# Editing a nanobody against acyl-ACP desaturase

The target is acyl-ACP desaturase from Actinomycetes.

Target sequence: MDLLPEETLYRQYMEFFELAERRRRWSVFDDIPWDKWQEQSRDESLAQCAETFLGVEMYLPDYVAEGLNVVRESFGQAWFQVNWGYEESKHALALKEFLLRTGQRTDEQVREFEKRVLSRRWTMPFSTPRRMFVYGAIQEKTTWMSYRQQLNRARDLGDPVMAEICRYIARDEAAHADFYRRTLQACLQEDYEGTLKDIAYVVKEFKMPAYDLLPDYDKRLAVMQVIGIDREVFFRDVLMPTLKKVGVSRRDLVRARGQLRRDGQDQGEDA

Starting nanobody, numbered sequentially: DVQLVESGGGLVQPGGSLRLSCAASESNLSDYAMAWYRQGPGEQRELVAVIYLSGRTDYADSVKGRFTISRDNAKNMVYLLMSNLRPEDTAVYYCNRINNGPWGQGTQVTVSS

Predicted starting complex, target first:
């Protein structure tokens, strides 16, 4: 069954809600030391990261709308998606403010970038709640690591503004990852073999959100120089630690991937 | 991960009372919603009580009115006071965050005449 008991999902959301309200809220305008940014901190690769992640975040309307449709029948998951959407909107705002306030992008450049984003639409690649939860557990950990690498770069540059932005964002991403990880653990407890098949499927099809919608090769190189999450780093430092924490071994994953291939061949899939 | 130790279980007659305790060695329990779960012989583990950061509580229908979850943040402890115990309350009791792992050894509660 793709659905978890609603009681446990709602109670998990109430923990997330209380923790966010009491311990994690931050203000883009009051908690970021905007006045301390200095020109010697300027770094085009970090600015390209900020712009790229701003672009990913600008598809938030699609992420929330599509995610809500998938989990509509669970208030615990649906209300998490709304709260998640609010927190992600602050990530976008902070990155936009960084680019504008530091003069690394003009108002006209940002407006043109927004226009290009709005001309496209992201669609949810997974149609079931359980596959969405698997995706969330992996994607939020990936995004967390991405902001940790940007934080490291900002600290090396002596950039207190981008460092604090990345620190707050990474903290939010860790909370999102924890929520999805525990949802995934509950799925494994309810239906280990079915959830394992969904893990194998999502891993096979995994892409960062909106990756295919992002511009050009040159920006990808600049981002990779800061983020450094290639396929090998992803498997070693994101995927396998995430699966290990929920009790899924590499052997189980390999078995499930093999089974997925055989099921596709038996059904006559060509594409 | 939080290492949790449950205690206070034992053998008790129907209608009796017990107080279970949950301690953590490595984490501040006040940072989380904490829950008691139970698992009877051959059964799946079920959530029976939750206490949130605010102090608000929730209970499974089967224990509502008989069990009370509480916490003492100064002592880093979570408790389950079980009153008017019934034979069907016989189980190993565990504490944890909601939908989290790994699990401790638990503490056995046996209600028998």
């Amino acid at each position: 069954m793709d659905l978890l008991p609603e009681e446990t999902l709602y109670r998990q959301y109430m923990e997330f809600f209380e923790l966010a309200e009491r311990r994690r809220r931050w203000s883009v305008f009051d908690d970021i030391p905007w006045d301390k940014w200095q020109e010697q901190s300027r770094d085009e690769s970090l600015a390209q990261c900020a712009e790229t992640f701003l672009g990913v975040e600008m598809y938030l309307p699609d992420y929330v709308a599509e995610g809500l449709n998938v989990v509509r029948e669970s208030f615990g998951q649906a209300w998490f998606q709304v709260n998640w959407g609010y927190e992600e909107s602050k990530h976008a705002l902070a990155l936009k403010e960084f680019l504008l306030r530091t003069g690394q992008r003009t108002d006209e450049q940002v407006r043109e970038f927004e226009k290009r984003v709005l001309s496209r639409r992201w669609t949810m690649p997974f149609s079931t709640p359980r596959r969405m939860f698997v995706y969330g557990a992996i994607q939020e950990k990936t995004t967390w690591m991405s902001y940790r690498q940007q934080l490291n770069r900002a600290r090396d540059l002596g950039d207190p503004v981008m460092a604090e932005i990345c620190r707050y964002i990474a903290r939010d991403e860790a909370a999102h990852a924890d929520f999805y990880r525990r949802t995934l653990q509950a799925c494994l407890q309810e239906d280990y073999e079915g959830t394992l098949k969904d893990i194998a499927y999502v891993v096979k099809e995994f892409k960062m959100p909106a990756y295919d919608l992002l511009p050009d090769y040159d920006k990808r190189l600049a981002v990779m120089q800061v983020i450094g999450i290639d396929r090998e780093v992803f498997f070693r430092d994101v995927l396998m630690p995430t699966l290990k924490k929920v009790g899924v071994s590499r052997r189980d994953l390999v078995r499930a991937r093999g089974q997925l291939r055989r099921d596709g061949q038996d059904q006559g899939e060509d594409a | 991960d939080v290492q949790l130790v449950e205690s206070g279980g034992g053998l008790v007659q129907p209608g009796g009372s017990l107080r279970l305790s949950c301690a953590a060695s490595e984490s501040n329990l006040s940072d989380y919603a904490m829950a008691w779960y139970r698992q009877g012989p051959g059964e799946q583990r079920e959530l029976v009580a939750v206490i949130y950061l605010s102090g608000r509580t929730d209970y499974a229908d089967s224990v509502k009115g008989r069990f009370t979850i509480s916490r003492d943040n100064a002592k880093n402890m979570v408790y389950l006071l079980m009153s008017n115990l019934r034979p069907e309350d016989t189980a190993v009791y565990y504490c944890n965050r909601i939908n989290n792992g790994p699990w401790g050894q638990g503490t056995q509660v046996t209600v028998s005449s």

All structures and binding changes described here are computed predictions, not experimental observations.

Round 1. The Arg56→Trp + Asn100→Gln variant is predicted to lose affinity, so the starting design remains the incumbent. Binder position 56 trades a salt bridge with target Glu18 for packing against Met14. Binder Asn100 hydrogen-bonds to target Arg181 and rests against Arg182, whereas the longer glutamine only grazes them. Either loss could contribute.

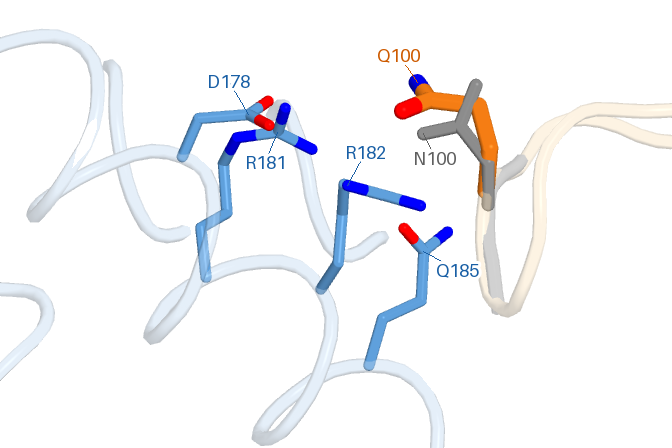
Asn100→Gln beside target Asp178, Arg181, Arg182 and Gln185, with the old side chain gray, the new one orange and target residues blue. Here and below, any dashes link polar atoms that lie close in one sampled model; the text follows the consensus of the predictions, so the two can differ.

Round 2. The short version for Ser54→Arg + Asn99→Val: likely far worse binding, and the incumbent stays. Binder Ser54 hydrogen-bonds to target Glu18, and binder Asn99 to target Thr8 and Gln12. The variant cannot be placed reliably, but arginine may be too bulky, and valine's side chain cannot form hydrogen bonds.

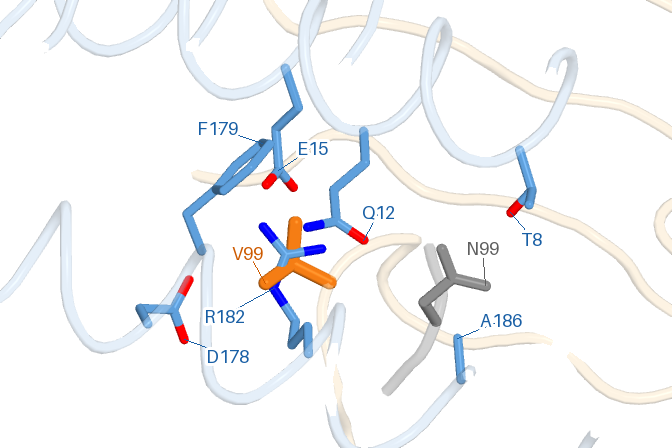
Asn99→Val, overlaid on the incumbent's pose, near target Thr8, Gln12, Arg182 and Ala186.

Round 3. With Tyr52→Trp + Asn99→His, the predicted interaction is severely undermined, and neither edit is kept. Binder Tyr52 lies against target Arg11, Met14 and Glu18, while binder Asn99 sits between target Gln12 and Arg182. Larger side chains may fit these sites poorly, though there is no dependable pose to confirm it.

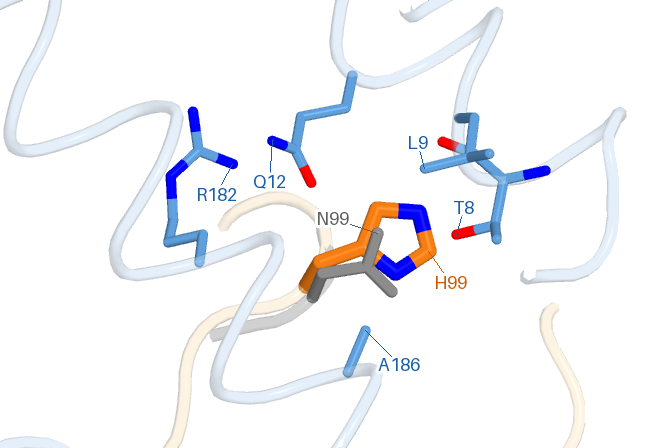
Asn99→His, overlaid on the incumbent's pose, near target Thr8, Gln12, Arg182 and Ala186.

Round 4. Should Leu53→Val + Gly101→Glu be adopted, the target is expected to be held far more weakly, so the incumbent stands. Binder Leu53 packs against target Glu18 and Leu19, which the shorter valine might not reach. Binder Gly101 only brushes target Gln185, and glutamate adds bulk and charge there. The new contacts are uncertain.

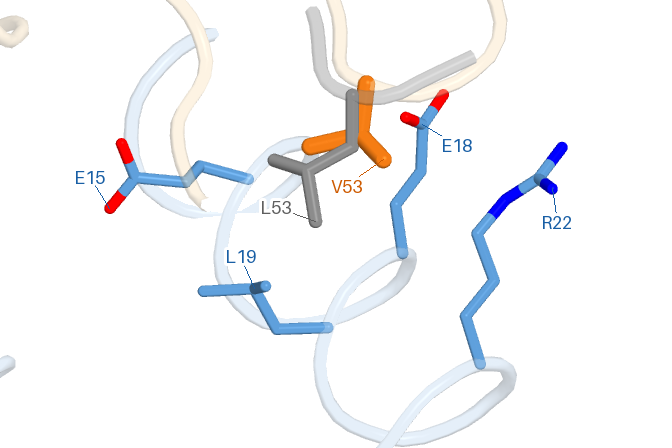
Leu53→Val beside target Glu15, Glu18, Leu19 and Arg22.

Round 5. Between the incumbent and the Tyr52→Phe + Arg97→Tyr variant, the better predicted binder is the incumbent, by far. In the binder's CDR3, Arg97 forms salt bridges with target Glu15 and Asp178, which tyrosine cannot replace. That is a plausible cause, but the variant has no trustworthy pose, and removing the hydroxyl at 52 may also matter.

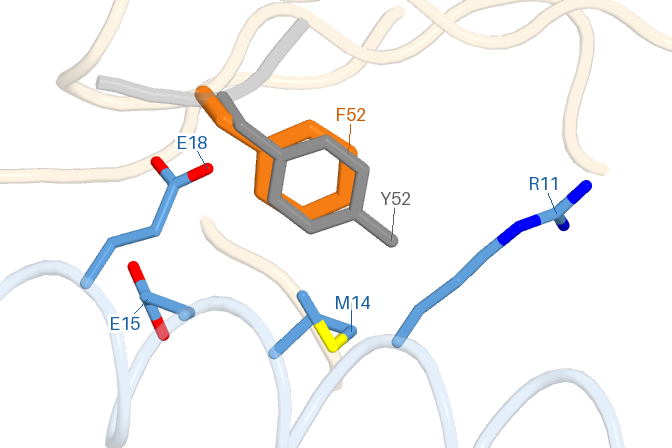
Tyr52→Phe beside target Arg11, Met14, Glu15 and Glu18.

Round 6. The Asp58→Tyr + Gly101→Thr variant is predicted to gain affinity and becomes the incumbent. Binder position 58, in CDR2, gives up a salt bridge with target Arg11, but its new ring lies against Arg11 and Glu7 and hydrogen-bonds to the latter. Binder Thr101 adds packing and a hydrogen bond with target Gln185. Together these apparently outweigh the lost charge pair.

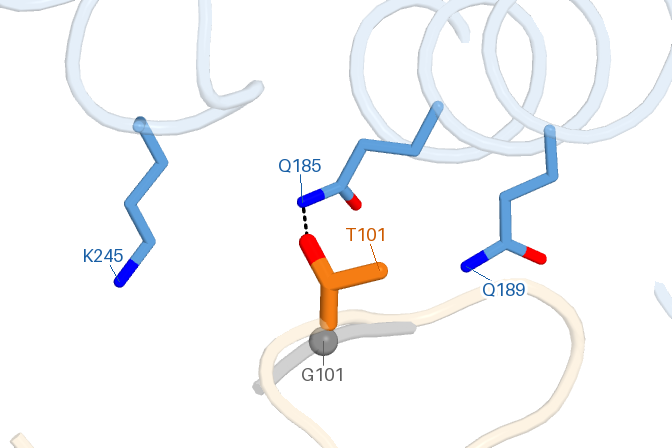
Gly101→Thr beside target Gln185, Gln189 and Lys245.

Round 7. The short version for Asp31→Glu + Ala33→Val: better predicted binding, and both CDR1 edits carry forward. Binder Glu31 preserves the salt bridge with target Arg23. Binder Val33 still touches target Glu15, although alanine's backbone hydrogen bond disappears. The gain may be partly indirect: binder Tyr52 now hydrogen-bonds to the backbone of target Arg11, and the backbone of binder Thr101 to target Gln185.

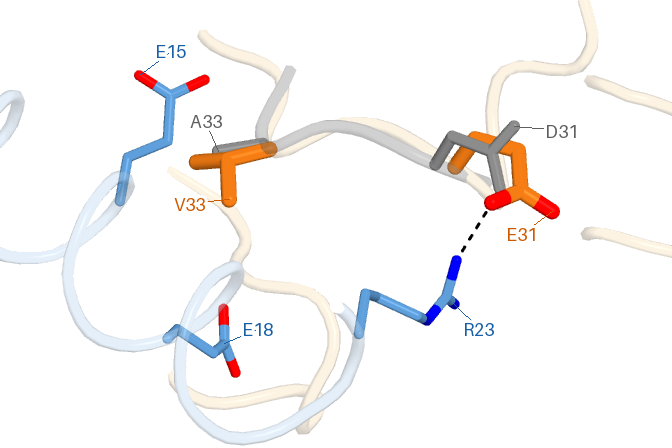
Asp31→Glu + Ala33→Val beside target Glu15, Glu18 and Arg23.

Round 8. Due to Glu31→Asp + Leu53→Gln, the modelled interaction is greatly weakened, and the incumbent stays. Binder Asp31 still pairs with target Arg23 and also touches Leu19. Where binder Leu53 spans target Glu18, Leu19 and Arg22, glutamine meets only Glu18 and loses the backbone hydrogen bond to it. Binder Tyr52 also loses its hydrogen bond. This suggests that position 53 needs leucine's nonpolar bulk.

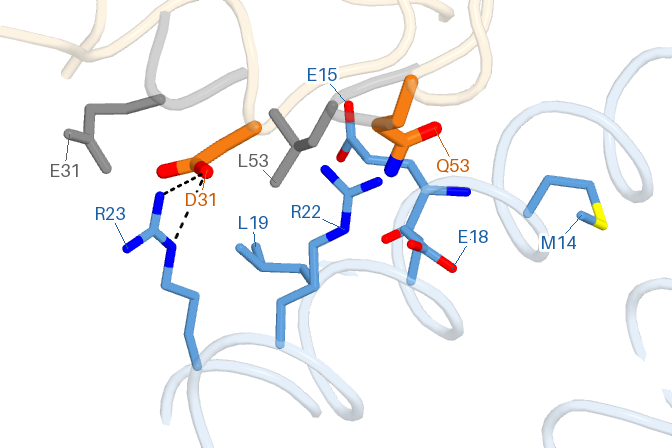
Glu31→Asp + Leu53→Gln beside target Glu18, Leu19, Arg22 and Arg23.

Round 9. Should Met34→Leu + Arg56→Tyr + Asn100→Glu be adopted, the target is predicted to be held more tightly, and this variant becomes the incumbent. Binder Glu100 turns a hydrogen bond with target Arg181 into a salt bridge and adds a hydrogen bond to Gln185, perhaps offsetting repulsion from target Asp178. Binder Arg56 has no persistent contact by now, while tyrosine settles against target Met14. Neither residue at 34 consistently touches the target.

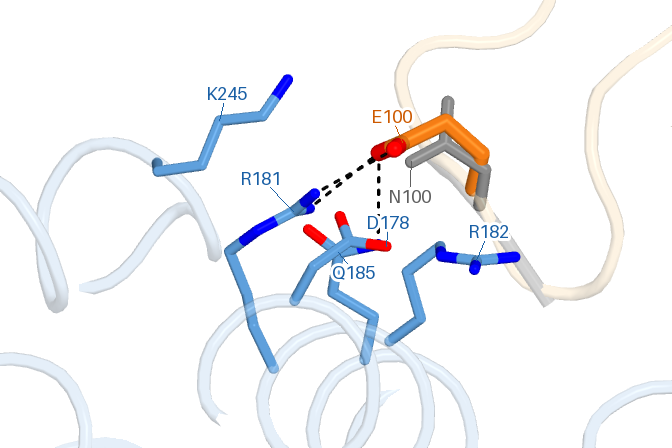
Asn100→Glu beside target Asp178, Arg181, Arg182 and Gln185.

Round 10. Between the incumbent and the Tyr58→Phe + Ile98→Thr variant, the computed advantage lies heavily with the incumbent. Both rings at binder position 58 pack against target Glu7 and Arg11. Binder Thr98 retains isoleucine's contacts with target Arg11, Gln12 and Arg182, and adds hydrogen bonds to Glu15 and Arg182. Binder Arg97 loses its packing against target Arg182, but the contacts hardly explain so large a drop.

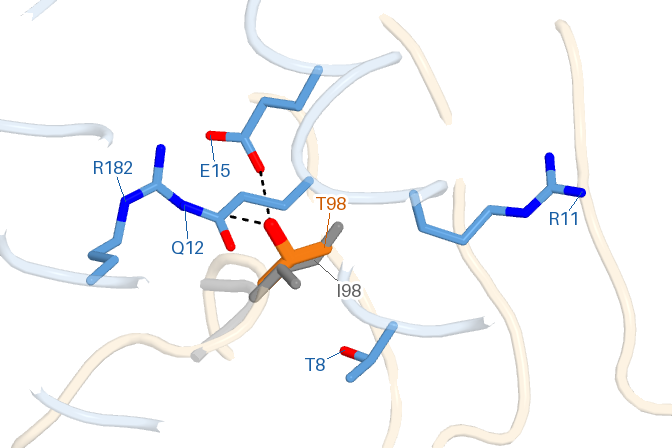
Ile98→Thr beside target Arg11, Gln12, Glu15 and Arg182.

Round 11. The Glu31→Asp + Ser54→Pro variant is expected to lose much affinity and is set aside. It yields no reliable pose. Aspartate at 31 reaches target Arg23 in other designs, so suspicion falls on proline. Binder Ser54 hydrogen-bonds to target Glu18 through both backbone and side chain, and proline has neither an amide hydrogen nor a hydroxyl.

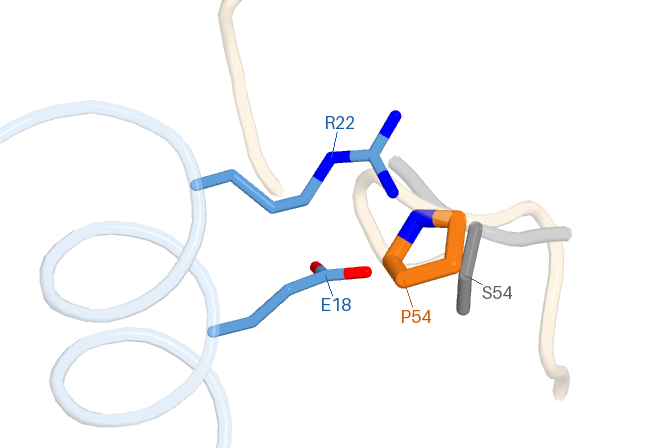
Ser54→Pro, overlaid on the incumbent's pose, near target Glu18 and Arg22.

Round 12. The short version for Glu31→Asp + Tyr58→Asp + Glu100→Asp: far worse predicted binding, leaving the incumbent in place. The aspartates form salt bridges with target Arg23, Arg11 and Arg181, respectively. However, the ring packing at 58 disappears, binder Tyr56 leaves target Met14, and binder positions 99 and 100 lose hydrogen bonds to target Gln185. Charge pairing alone seems insufficient.

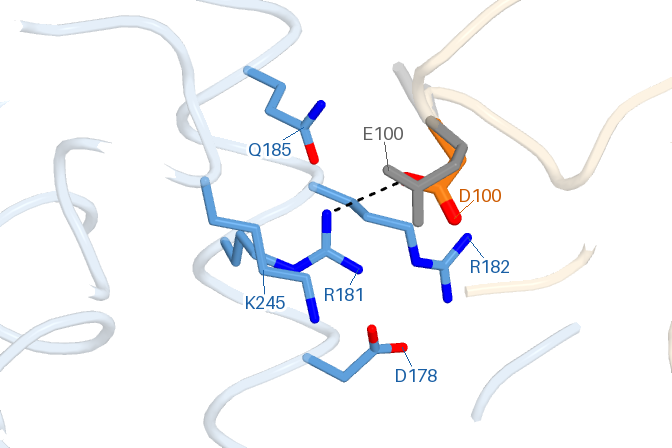
Glu100→Asp beside target Asp178, Arg181, Arg182 and Gln185.

Round 13. With Leu53→Tyr + Tyr56→Pro + Tyr58→Ile, the computed interaction is badly undermined, and the incumbent stands. The edits replace CDR2 side chains that lie along the target from Glu7 to Arg22. Tyrosine may crowd position 53, proline may distort the loop, and isoleucine lacks a flat ring, but without a credible pose these remain guesses.

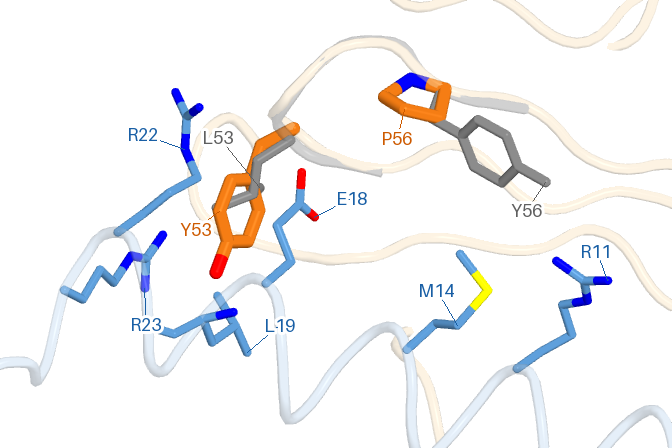
Leu53→Tyr + Tyr56→Pro beside target Met14, Glu18, Leu19 and Arg22.

Round 14. Between the incumbent and the Ile98→Asn + Glu100→Ser variant, the better predicted binder is the incumbent, by a wide margin. The variant's placement is unresolved. Asparagine may not reproduce isoleucine's packing against target Arg11 and Gln12, and serine cannot form the salt bridge with target Arg181.

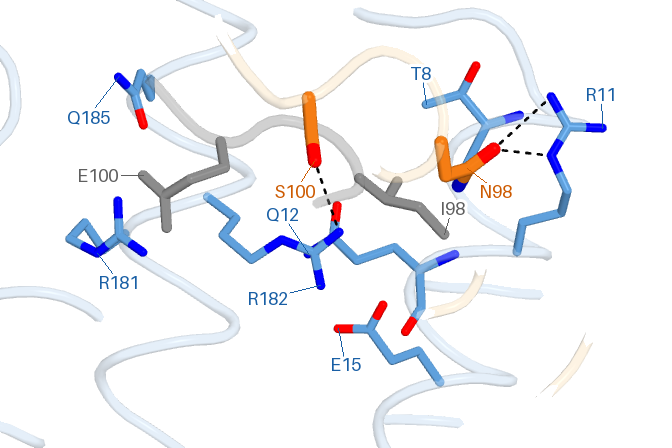
Ile98→Asn + Glu100→Ser beside target Arg11, Gln12, Arg181 and Gln185.

The best design comes from round 9 and is predicted to bind far better than the start, with a confidently modelled interface. It carries Asp31→Glu + Ala33→Val + Met34→Leu + Arg56→Tyr + Asp58→Tyr + Asn100→Glu + Gly101→Thr.

Final sequence: DVQLVESGGGLVQPGGSLRLSCAASESNLSEYVLAWYRQGPGEQRELVAVIYLSGYTYYADSVKGRFTISRDNAKNMVYLLMSNLRPEDTAVYYCNRINETPWGQGTQVTVSS

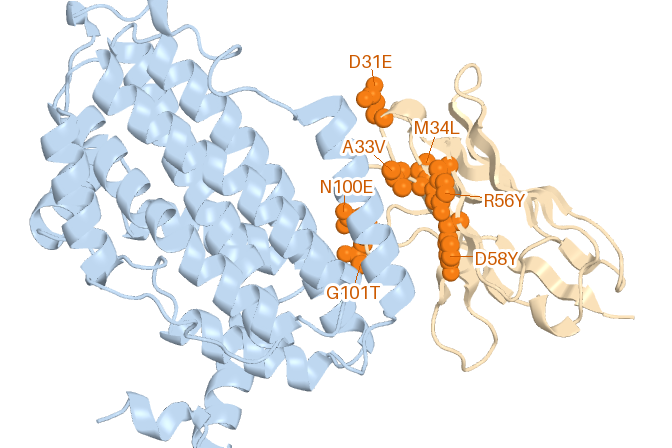
The final complex, with the target pale blue, the binder pale orange and side chains that differ from the start as orange spheres.

Because no edit is tested alone, each position's preference is an inference. Along the target's helical stretch from Glu7 to Arg23, the predictions favor broad packing by the binder: tyrosines at 52, 56 and 58, leucine at 53, valine at 33 and isoleucine at 98. Polar anchors complete this face, with binder Ser54 on target Glu18 and binder Glu31 on target Arg23.

Toward target Asp178 to Ala186, they favor a polar CDR3: arginine at 97 and asparagine at 99 to link the two helical stretches, glutamate at 100 to reach target Arg181 and Gln185, and threonine at 101 to engage Gln185 as well. They disfavor variants that put proline in CDR2, replace binder Leu53, Ser54, Arg97 or Asn99, make position 98 polar, or trade aromatic packing at 58 for a salt bridge.